Engineer: The target is a DUF4351 domain-containing protein from Chroococcales, possibly just one domain of it, and the design is a 72-residue minibinder.

Target sequence: MRTFYPMSNHLQYQRLSQSQQEKMSALSDALSSVLNYGEEGLLIAIQILNNEKGQMRLSAYDLLWEKLDDIGKKKLIKLLLKS

Starting binder: EEEEELEEELDEFFDRMLEKLAEKMKGMSEEEIDKVMEKHGHRIMTFMTRMARGELTIEEAEEELEELLEAL

Predicted structure:
Amino acid sequence: MRTFYPMSNHLQYQRLSQSQQEKMSALSDALSSVLNYGEEGLLIAIQILNNEKGQMRLSAYDLLWEKLDDIGKKKLIKLLLKS
Amino acid sequence: EEEEELEEELDEFFDRMLEKLAEKMKGMSEEEIDKVMEKHGHRIMTFMTRMARGELTIEEAEEELEELLEAL
Repeated sequence: MRTFYPMSNHLQYQRLSQSQQEKMSALSDALSSVLNYGEEGLLIAIQILNNEKGQMRLSAYDLLWEKLDDIGKKKLIKLLLKS
Repeated sequence: EEEEELEEELDEFFDRMLEKLAEKMKGMSEEEIDKVMEKHGHRIMTFMTRMARGELTIEEAEEELEELLEAL
């Protein structure tokens, strides 16, 4: 049985390694920079995030979602689904 | 190790999720997609956030995805 079984009430993704935390910080900076360029910036953001794998990819998309306003969130989903 | 296998399963699920959502929305106009996102966008994002935080097993995530697809 492959379960992600928490032995406590703590969220397990919050225990990213130091290396993963540093990468998330770098991703946050890169995303903030490219999002200044409208839809083309969002396409680049998607490319950046799709270079990640597994938990990191999910966490990176969550980070991108938090940075976008409502209009940007709709554009993100439309771009992911059109490809 | 089991952690690496879980990471691969998360990637495969994420890719499947995007494929299934794209198939479901194939043929929708941009206006129809806008309405879906207004109605369901937060549910999609909450679902991804819970997966990213380890609050869902892959089996639970598959069940939630099927419920979402039926709601669309």

Where is the site?

Analyst: On a mostly helical surface, where the target's L58, Y61, W65, I77, L80 and L81 offer nonpolar contact, bordered by charged R57, D62, K74 and K78. Two binder helices lie across it, the first also reaching the target's loop at K53 and G54. All structures and binding changes here are computed, not measured.

Engineer: Is M48V/T49S good or bad for binding?

Analyst: Good, by prediction. The binder's M48 has no steady contact, whereas V48 grazes the target's L58 and Y61. S49 keeps threonine's hydrogen bond to the target's D62 without the packing. The pose shifts and the binder's M45 reaches the target's I77, so smaller side chains may let the helix settle better. Both swaps enter the parent sequence, our running best.

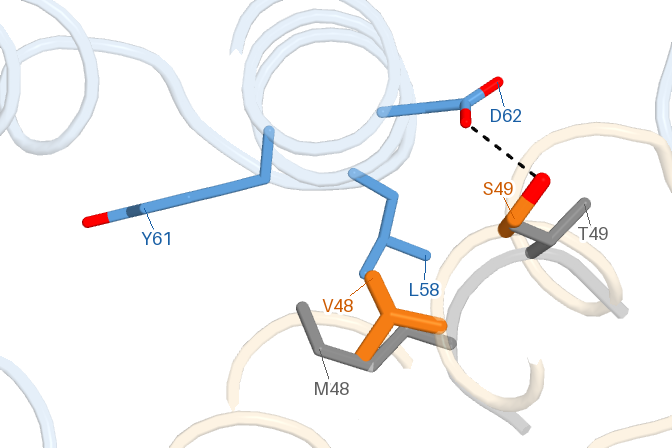
M48V/T49S beside the target's L58, Y61 and D62, with old side chains gray, new ones orange and target residues blue. In every panel, a dashed line is a polar contact in that particular model; the text follows the consensus of the predictions, so the two can differ.

Engineer: What is the net effect of S49D/M51W?

Analyst: A large predicted loss, with no reliable pose. Aspartate would put a negative charge against the target's D62, where serine makes a hydrogen bond. Tryptophan may also be too bulky where methionine rests on the target's L58. Either could be responsible.

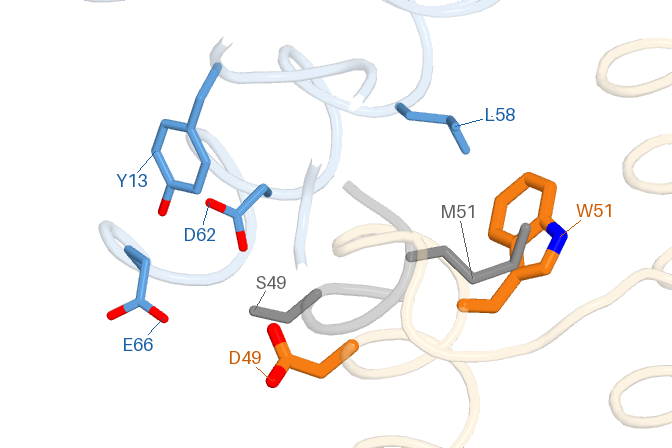
S49D/M51W with the target's Y13, L58, D62 and E66.

Engineer: Does E9L/G41N improve recognition of the target?

Analyst: No, predicted recognition worsens sharply, and the model cannot place the binder confidently. The binder's E9 has no steady contact, while its G41 just brushes the target's W65. Asparagine may not fit that gap, though this trial cannot separate the swaps.

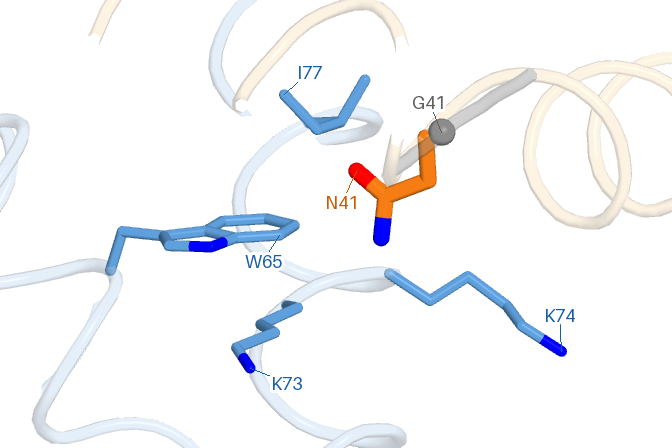
G41N with the target's W65, K73, K74 and I77.

Engineer: Does E7D make the binder less effective?

Analyst: No, more effective in the model, and D7 joins the parent sequence. Both acids lie against the target's G54 and hydrogen-bond to the backbone of its Q55. The contacts don't explain the gain, but the shorter aspartate may lose less freedom in making that bond.

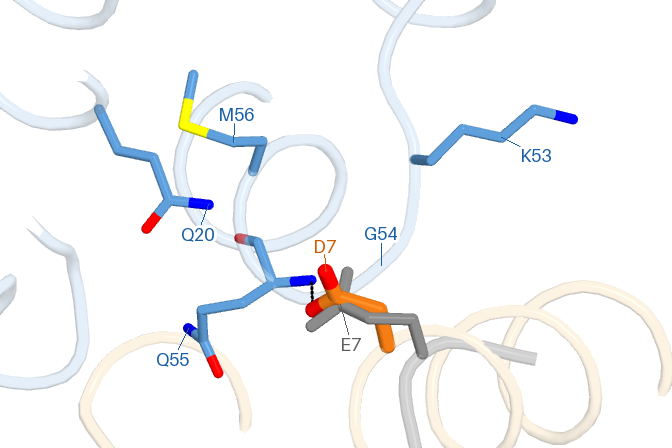
E7D with the target's Q20, K53, G54, Q55 and M56.

Engineer: Is L10G/D11E good or bad?

Analyst: Very bad, as predicted, and no dependable pose emerges. The binder's L10 covers the target's G54, Q55 and L58, while D11 hydrogen-bonds to that glycine's backbone and forms a salt bridge with the target's R57. Glycine removes the nonpolar side chain and can loosen a helix, and glutamate may overreach.

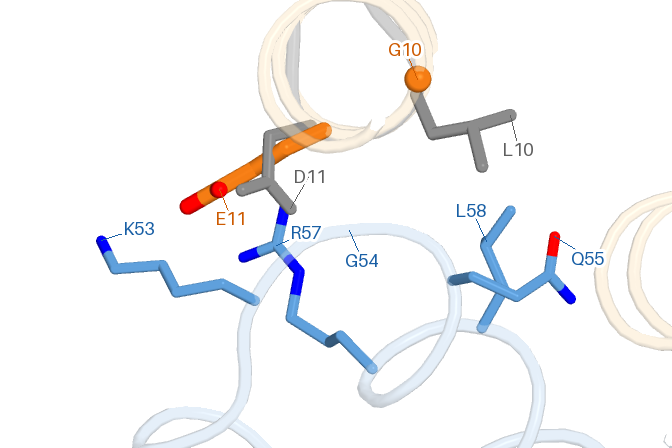
L10G/D11E laid onto the earlier design's pose, with the target's K53, G54, Q55, R57 and L58.

Engineer: What does M37L/M51L do overall?

Analyst: It gives a predicted net gain, and both swaps are kept. The binder's M37 touches only the target's I77, whereas L37 also meets K74 and K78, whose long hydrocarbon stems suit a leucine. L51 stays on the target's L58. The wider packing at 37 is a plausible cause, though untested alone.

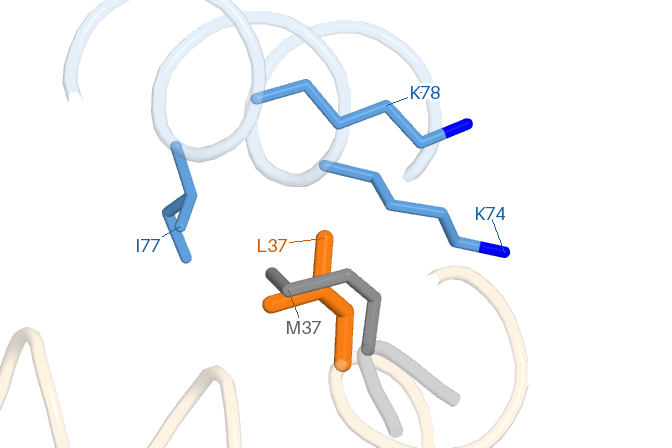
M37L with the target's K74, I77 and K78.

Engineer: Does F14L/E38A improve recognition?

Analyst: No, modelled recognition worsens. Leucine at 14 still meets the target's R57, L58 and Y61, but offers less surface than phenylalanine. Alanine at 38 gives up the salt bridge to the target's K74, and the binder's L21 loses contact with the target's L81. Either swap could contribute.

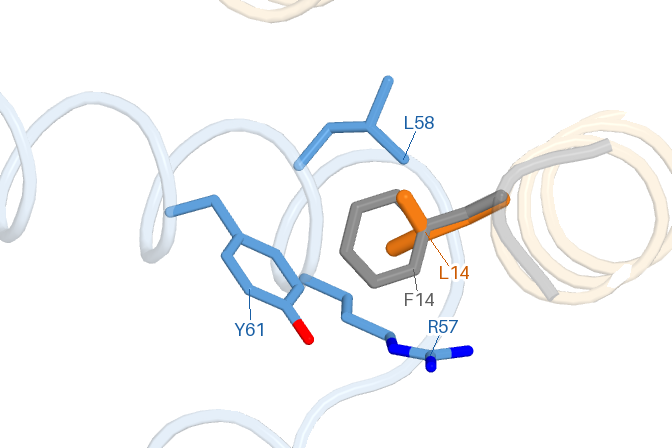
F14L with the target's R57, L58 and Y61.

Engineer: Is the binder less effective with A52G?

Analyst: No, it is predicted to be about equally effective, so the parent sequence stands. Glycine loses alanine's packing on the target's L58, but keeps the backbone hydrogen bond to Q55 and adds one to S59. The binder's S49 also comes to rest against the target's D62. These changes may cancel.

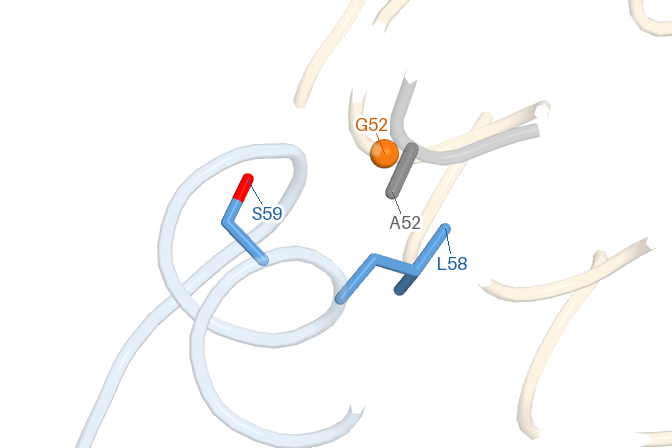
A52G with the target's L58 and S59.

Engineer: Good or bad for binding: D7Y/L37E?

Analyst: Very bad, the model predicts. Tyrosine at 7 leans on the target's Q55 but loses the hydrogen bond to its backbone. Glutamate at 37 keeps leucine's neighbours, yet sets a charge against the target's nonpolar I77 without a salt bridge to either lysine. The pose shifts, and despite some new contacts, the binder's L10 slips off the target's G54 and Q55, and A22 off its L81.

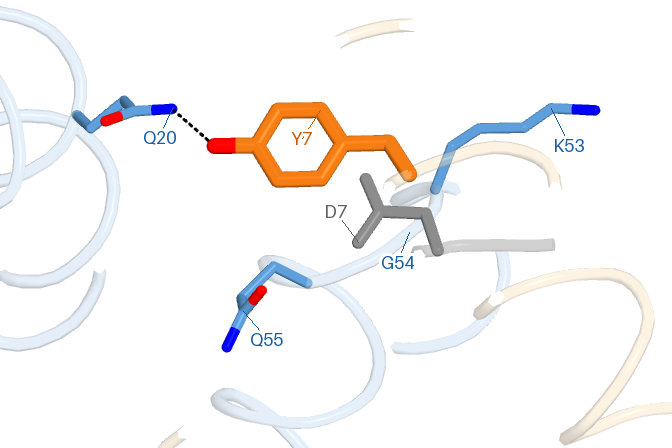
D7Y with the target's Q20, K53, G54 and Q55.

Engineer: What is the net effect of T46G?

Analyst: A gain in predicted binding, so it is carried forward. Neither residue steadily touches the target, and the binder's L21 loses its contact with the target's L81. The contacts leave this result unexplained.

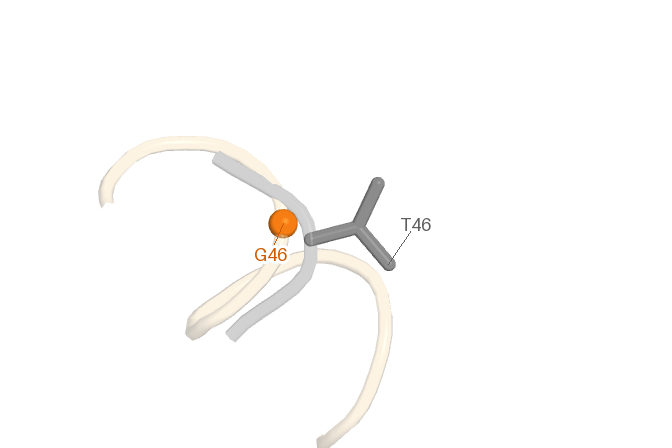
T46G, with no target residue close enough to draw.

Engineer: Does H40F/G54S improve recognition?

Analyst: No, computed recognition is about the same. Binder position 40 has no steady contact with either ring. The binder's own G54, in a loop, skims the target's Y13, while serine there hydrogen-bonds to the target's R15. Neither swap is kept.

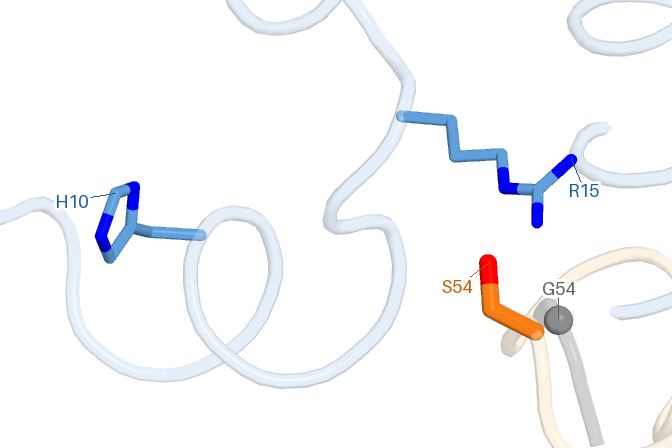
The binder's G54S with the target's H10 and R15.

Engineer: Does G54S alone make the binder less effective?

Analyst: No, about equally effective by prediction, so the parent sequence is unchanged. The bond to the target's R15 appears again. A hydrogen bond at the edge of an interface may do little more than replace one to water.

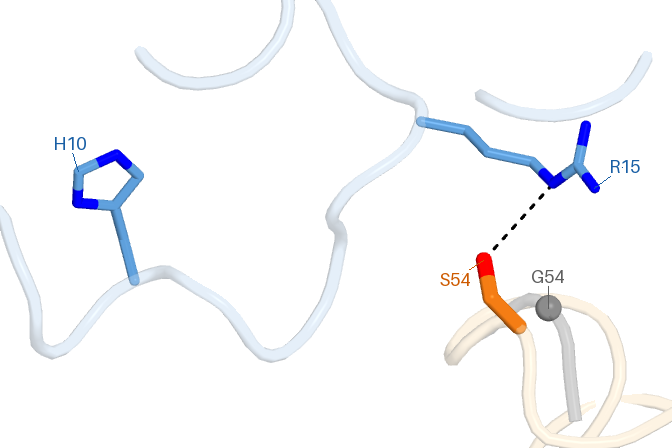
G54S as a single binder swap, with the target's H10 and R15.

Engineer: Is L10I/A52K good or bad?

Analyst: Very bad for predicted binding. Isoleucine at 10 loses contact with the target's Q55. Lysine at 52 forms a salt bridge with the target's D62, but loses the backbone bond to Q55 and the packing on L58. The binder's R53 also loses its bridge to D62, and F14 leaves L58. The new charge pair seems to displace an existing one, although either swap may cause the decline.

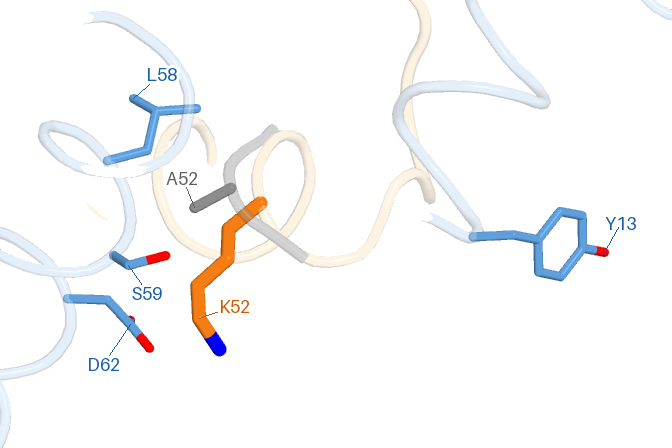
A52K with the target's Y13, L58, S59 and D62.

Engineer: What does E19R do on balance?

Analyst: It has no clear predicted effect and is not kept. Neither side chain steadily contacts the target, which probably explains why reversing the charge is tolerated.

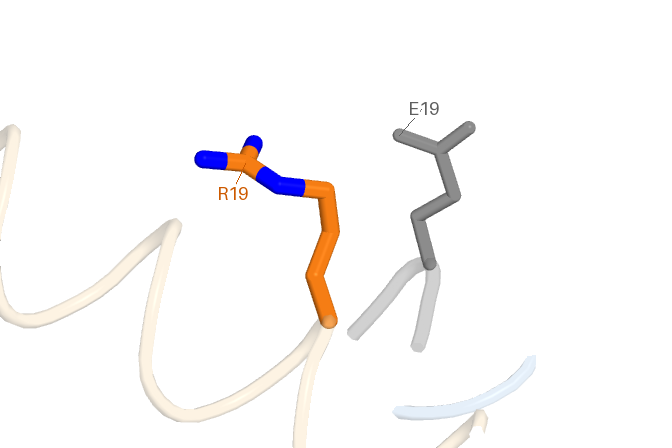
E19R, with no target residue near enough to show.

Engineer: Does E1S/G54S/L72I improve recognition?

Analyst: Yes, predicted recognition improves, and all three enter the parent sequence. The binder's two end residues make no steady contact before or after, and its S54 now only grazes the target's Q55. Since G54S alone is neutral, the end swaps seem to matter, by themselves or in combination with it, but the contacts don't show how.

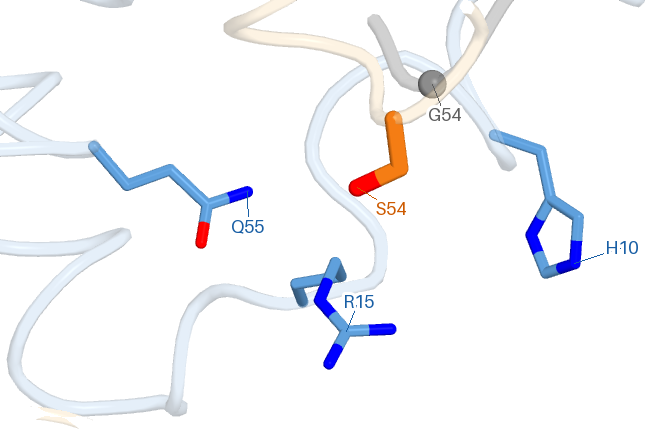
The binder's G54S with the target's H10, R15 and Q55.

Engineer: Does E38D/R53Q make the binder less effective?

Analyst: No, about equally effective in the model, and the parent sequence stays. D38 keeps the salt bridge to the target's K74. Q53 trades arginine's bridges to the target's D62 and E66 for packing and a hydrogen bond with its Q12. The binder's S54 bonds to the target's R15, while D34 and H42 lose some packing. This edge seems to accept alternative polar partners.

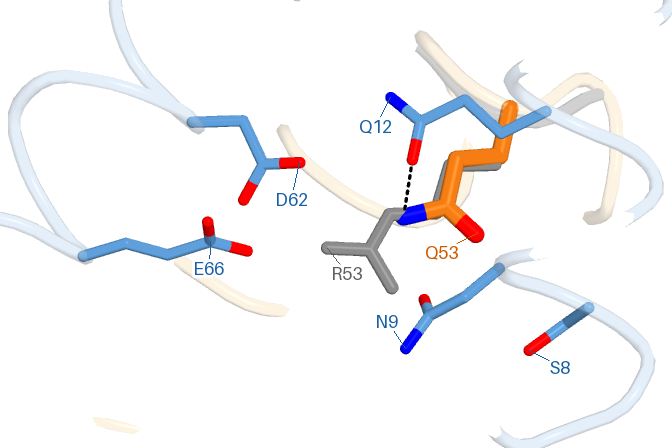
R53Q with the target's S8, N9, Q12, D62 and E66.

Engineer: Is F14L by itself good or bad?

Analyst: Bad, by prediction. Leucine again meets the target's R57, L58 and Y61, but the binder's M45 loses Y61, while A52 gains the target's Y13. This isolates a cost at position 14, where the broad aromatic ring probably fills the space better.

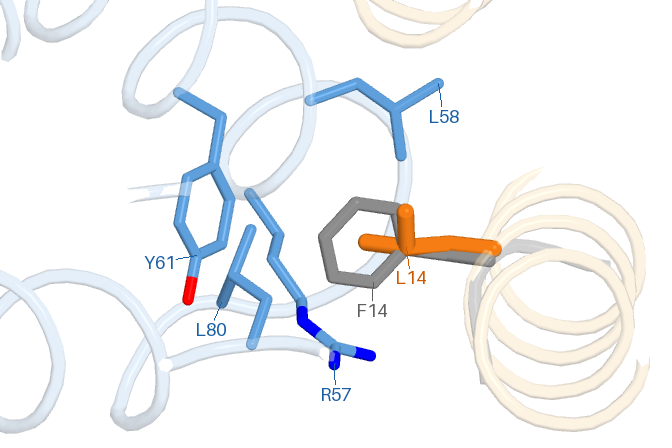
F14L with the target's R57, L58, Y61 and L80.

Engineer: What is the net effect of H42Y?

Analyst: Essentially none is predicted, so histidine stays. Tyrosine keeps the contact with the target's W65, reaches its K73 and hydrogen-bonds to its D70. Elsewhere the binder's A52 gains the target's Y13, but D34 and M45 lose packing on its K74 and Y61, which may offset the additions.

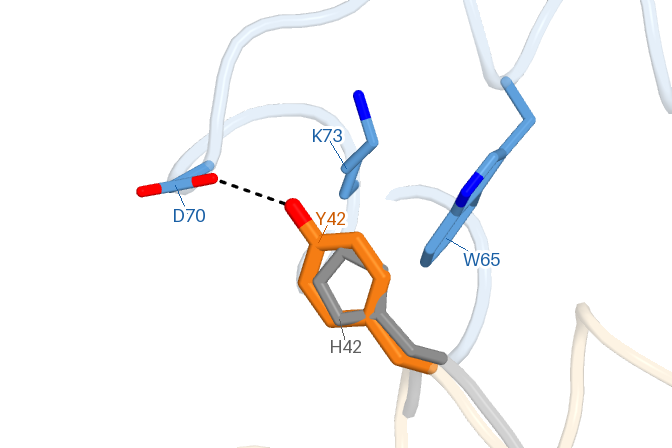
H42Y with the target's W65, D70 and K73.

Engineer: Does F14L/A22S/I44L improve recognition?

Analyst: No, predicted recognition worsens, and the swaps are dropped. L14 now misses the target's Y61, S22 exchanges packing on the target's L81 for a hydrogen bond to its backbone, and L44 stays on its I77. The binder's V48 also leaves the target's L58. F14L is unfavorable alone and could account for the loss, so the other swaps remain hard to judge.

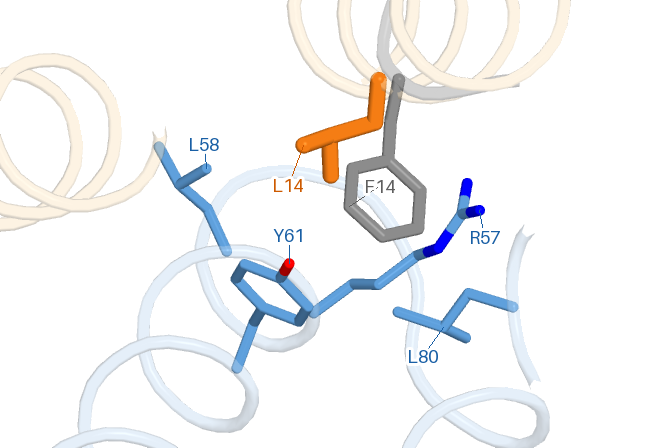
F14L from the triple swap, with the target's R57, L58, Y61 and L80.

Engineer: Which design is best overall?

Analyst: The one carrying E1S/E7D/M37L/T46G/M48V/T49S/M51L/G54S/L72I. It is predicted to bind far better than the start, with a confidently modelled interface.

Final binder: SEEEELDEELDEFFDRMLEKLAEKMKGMSEEEIDKVLEKHGHRIMGFVSRLARSELTIEEAEEELEELLEAI

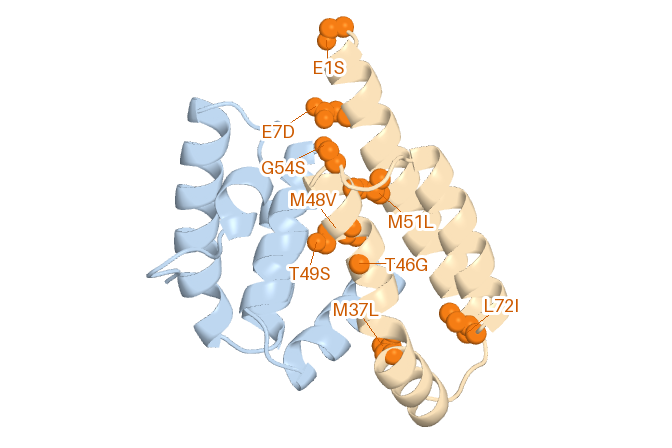
The final complex, with the target pale blue, the binder pale orange and side chains that differ from the start as orange spheres.

Engineer: What does this target want from a binder?

Analyst: The predictions favor nonpolar cover for the target's L58, Y61, W65 and I77, supplied by the binder's L10, F14, L37, I44, M45, V48 and L51, with phenylalanine preferred to leucine at 14. The binder's L18, A22 and M25 extend that cover to the target's L80 and L81.

Around this core, they favor short polar side chains: the binder's D7 and D11 at the backbone of the target's Q55 and G54, and S49 at its D62. Binder acids at 11 and 15 pair with the target's R57, and those at 30, 34 and 38 with its K78 and K74. Binder positions 42 and 53 appear more forgiving.

Avoid leucine at 14. More tentatively, because the evidence comes from paired swaps, keep leucine at 10 and aspartate at 11, keep 41 and 52 small, and avoid large rings at 7 and 51 and acids at 37 and 49. An extra polar contact at the edge is not, by itself, enough to improve predicted binding.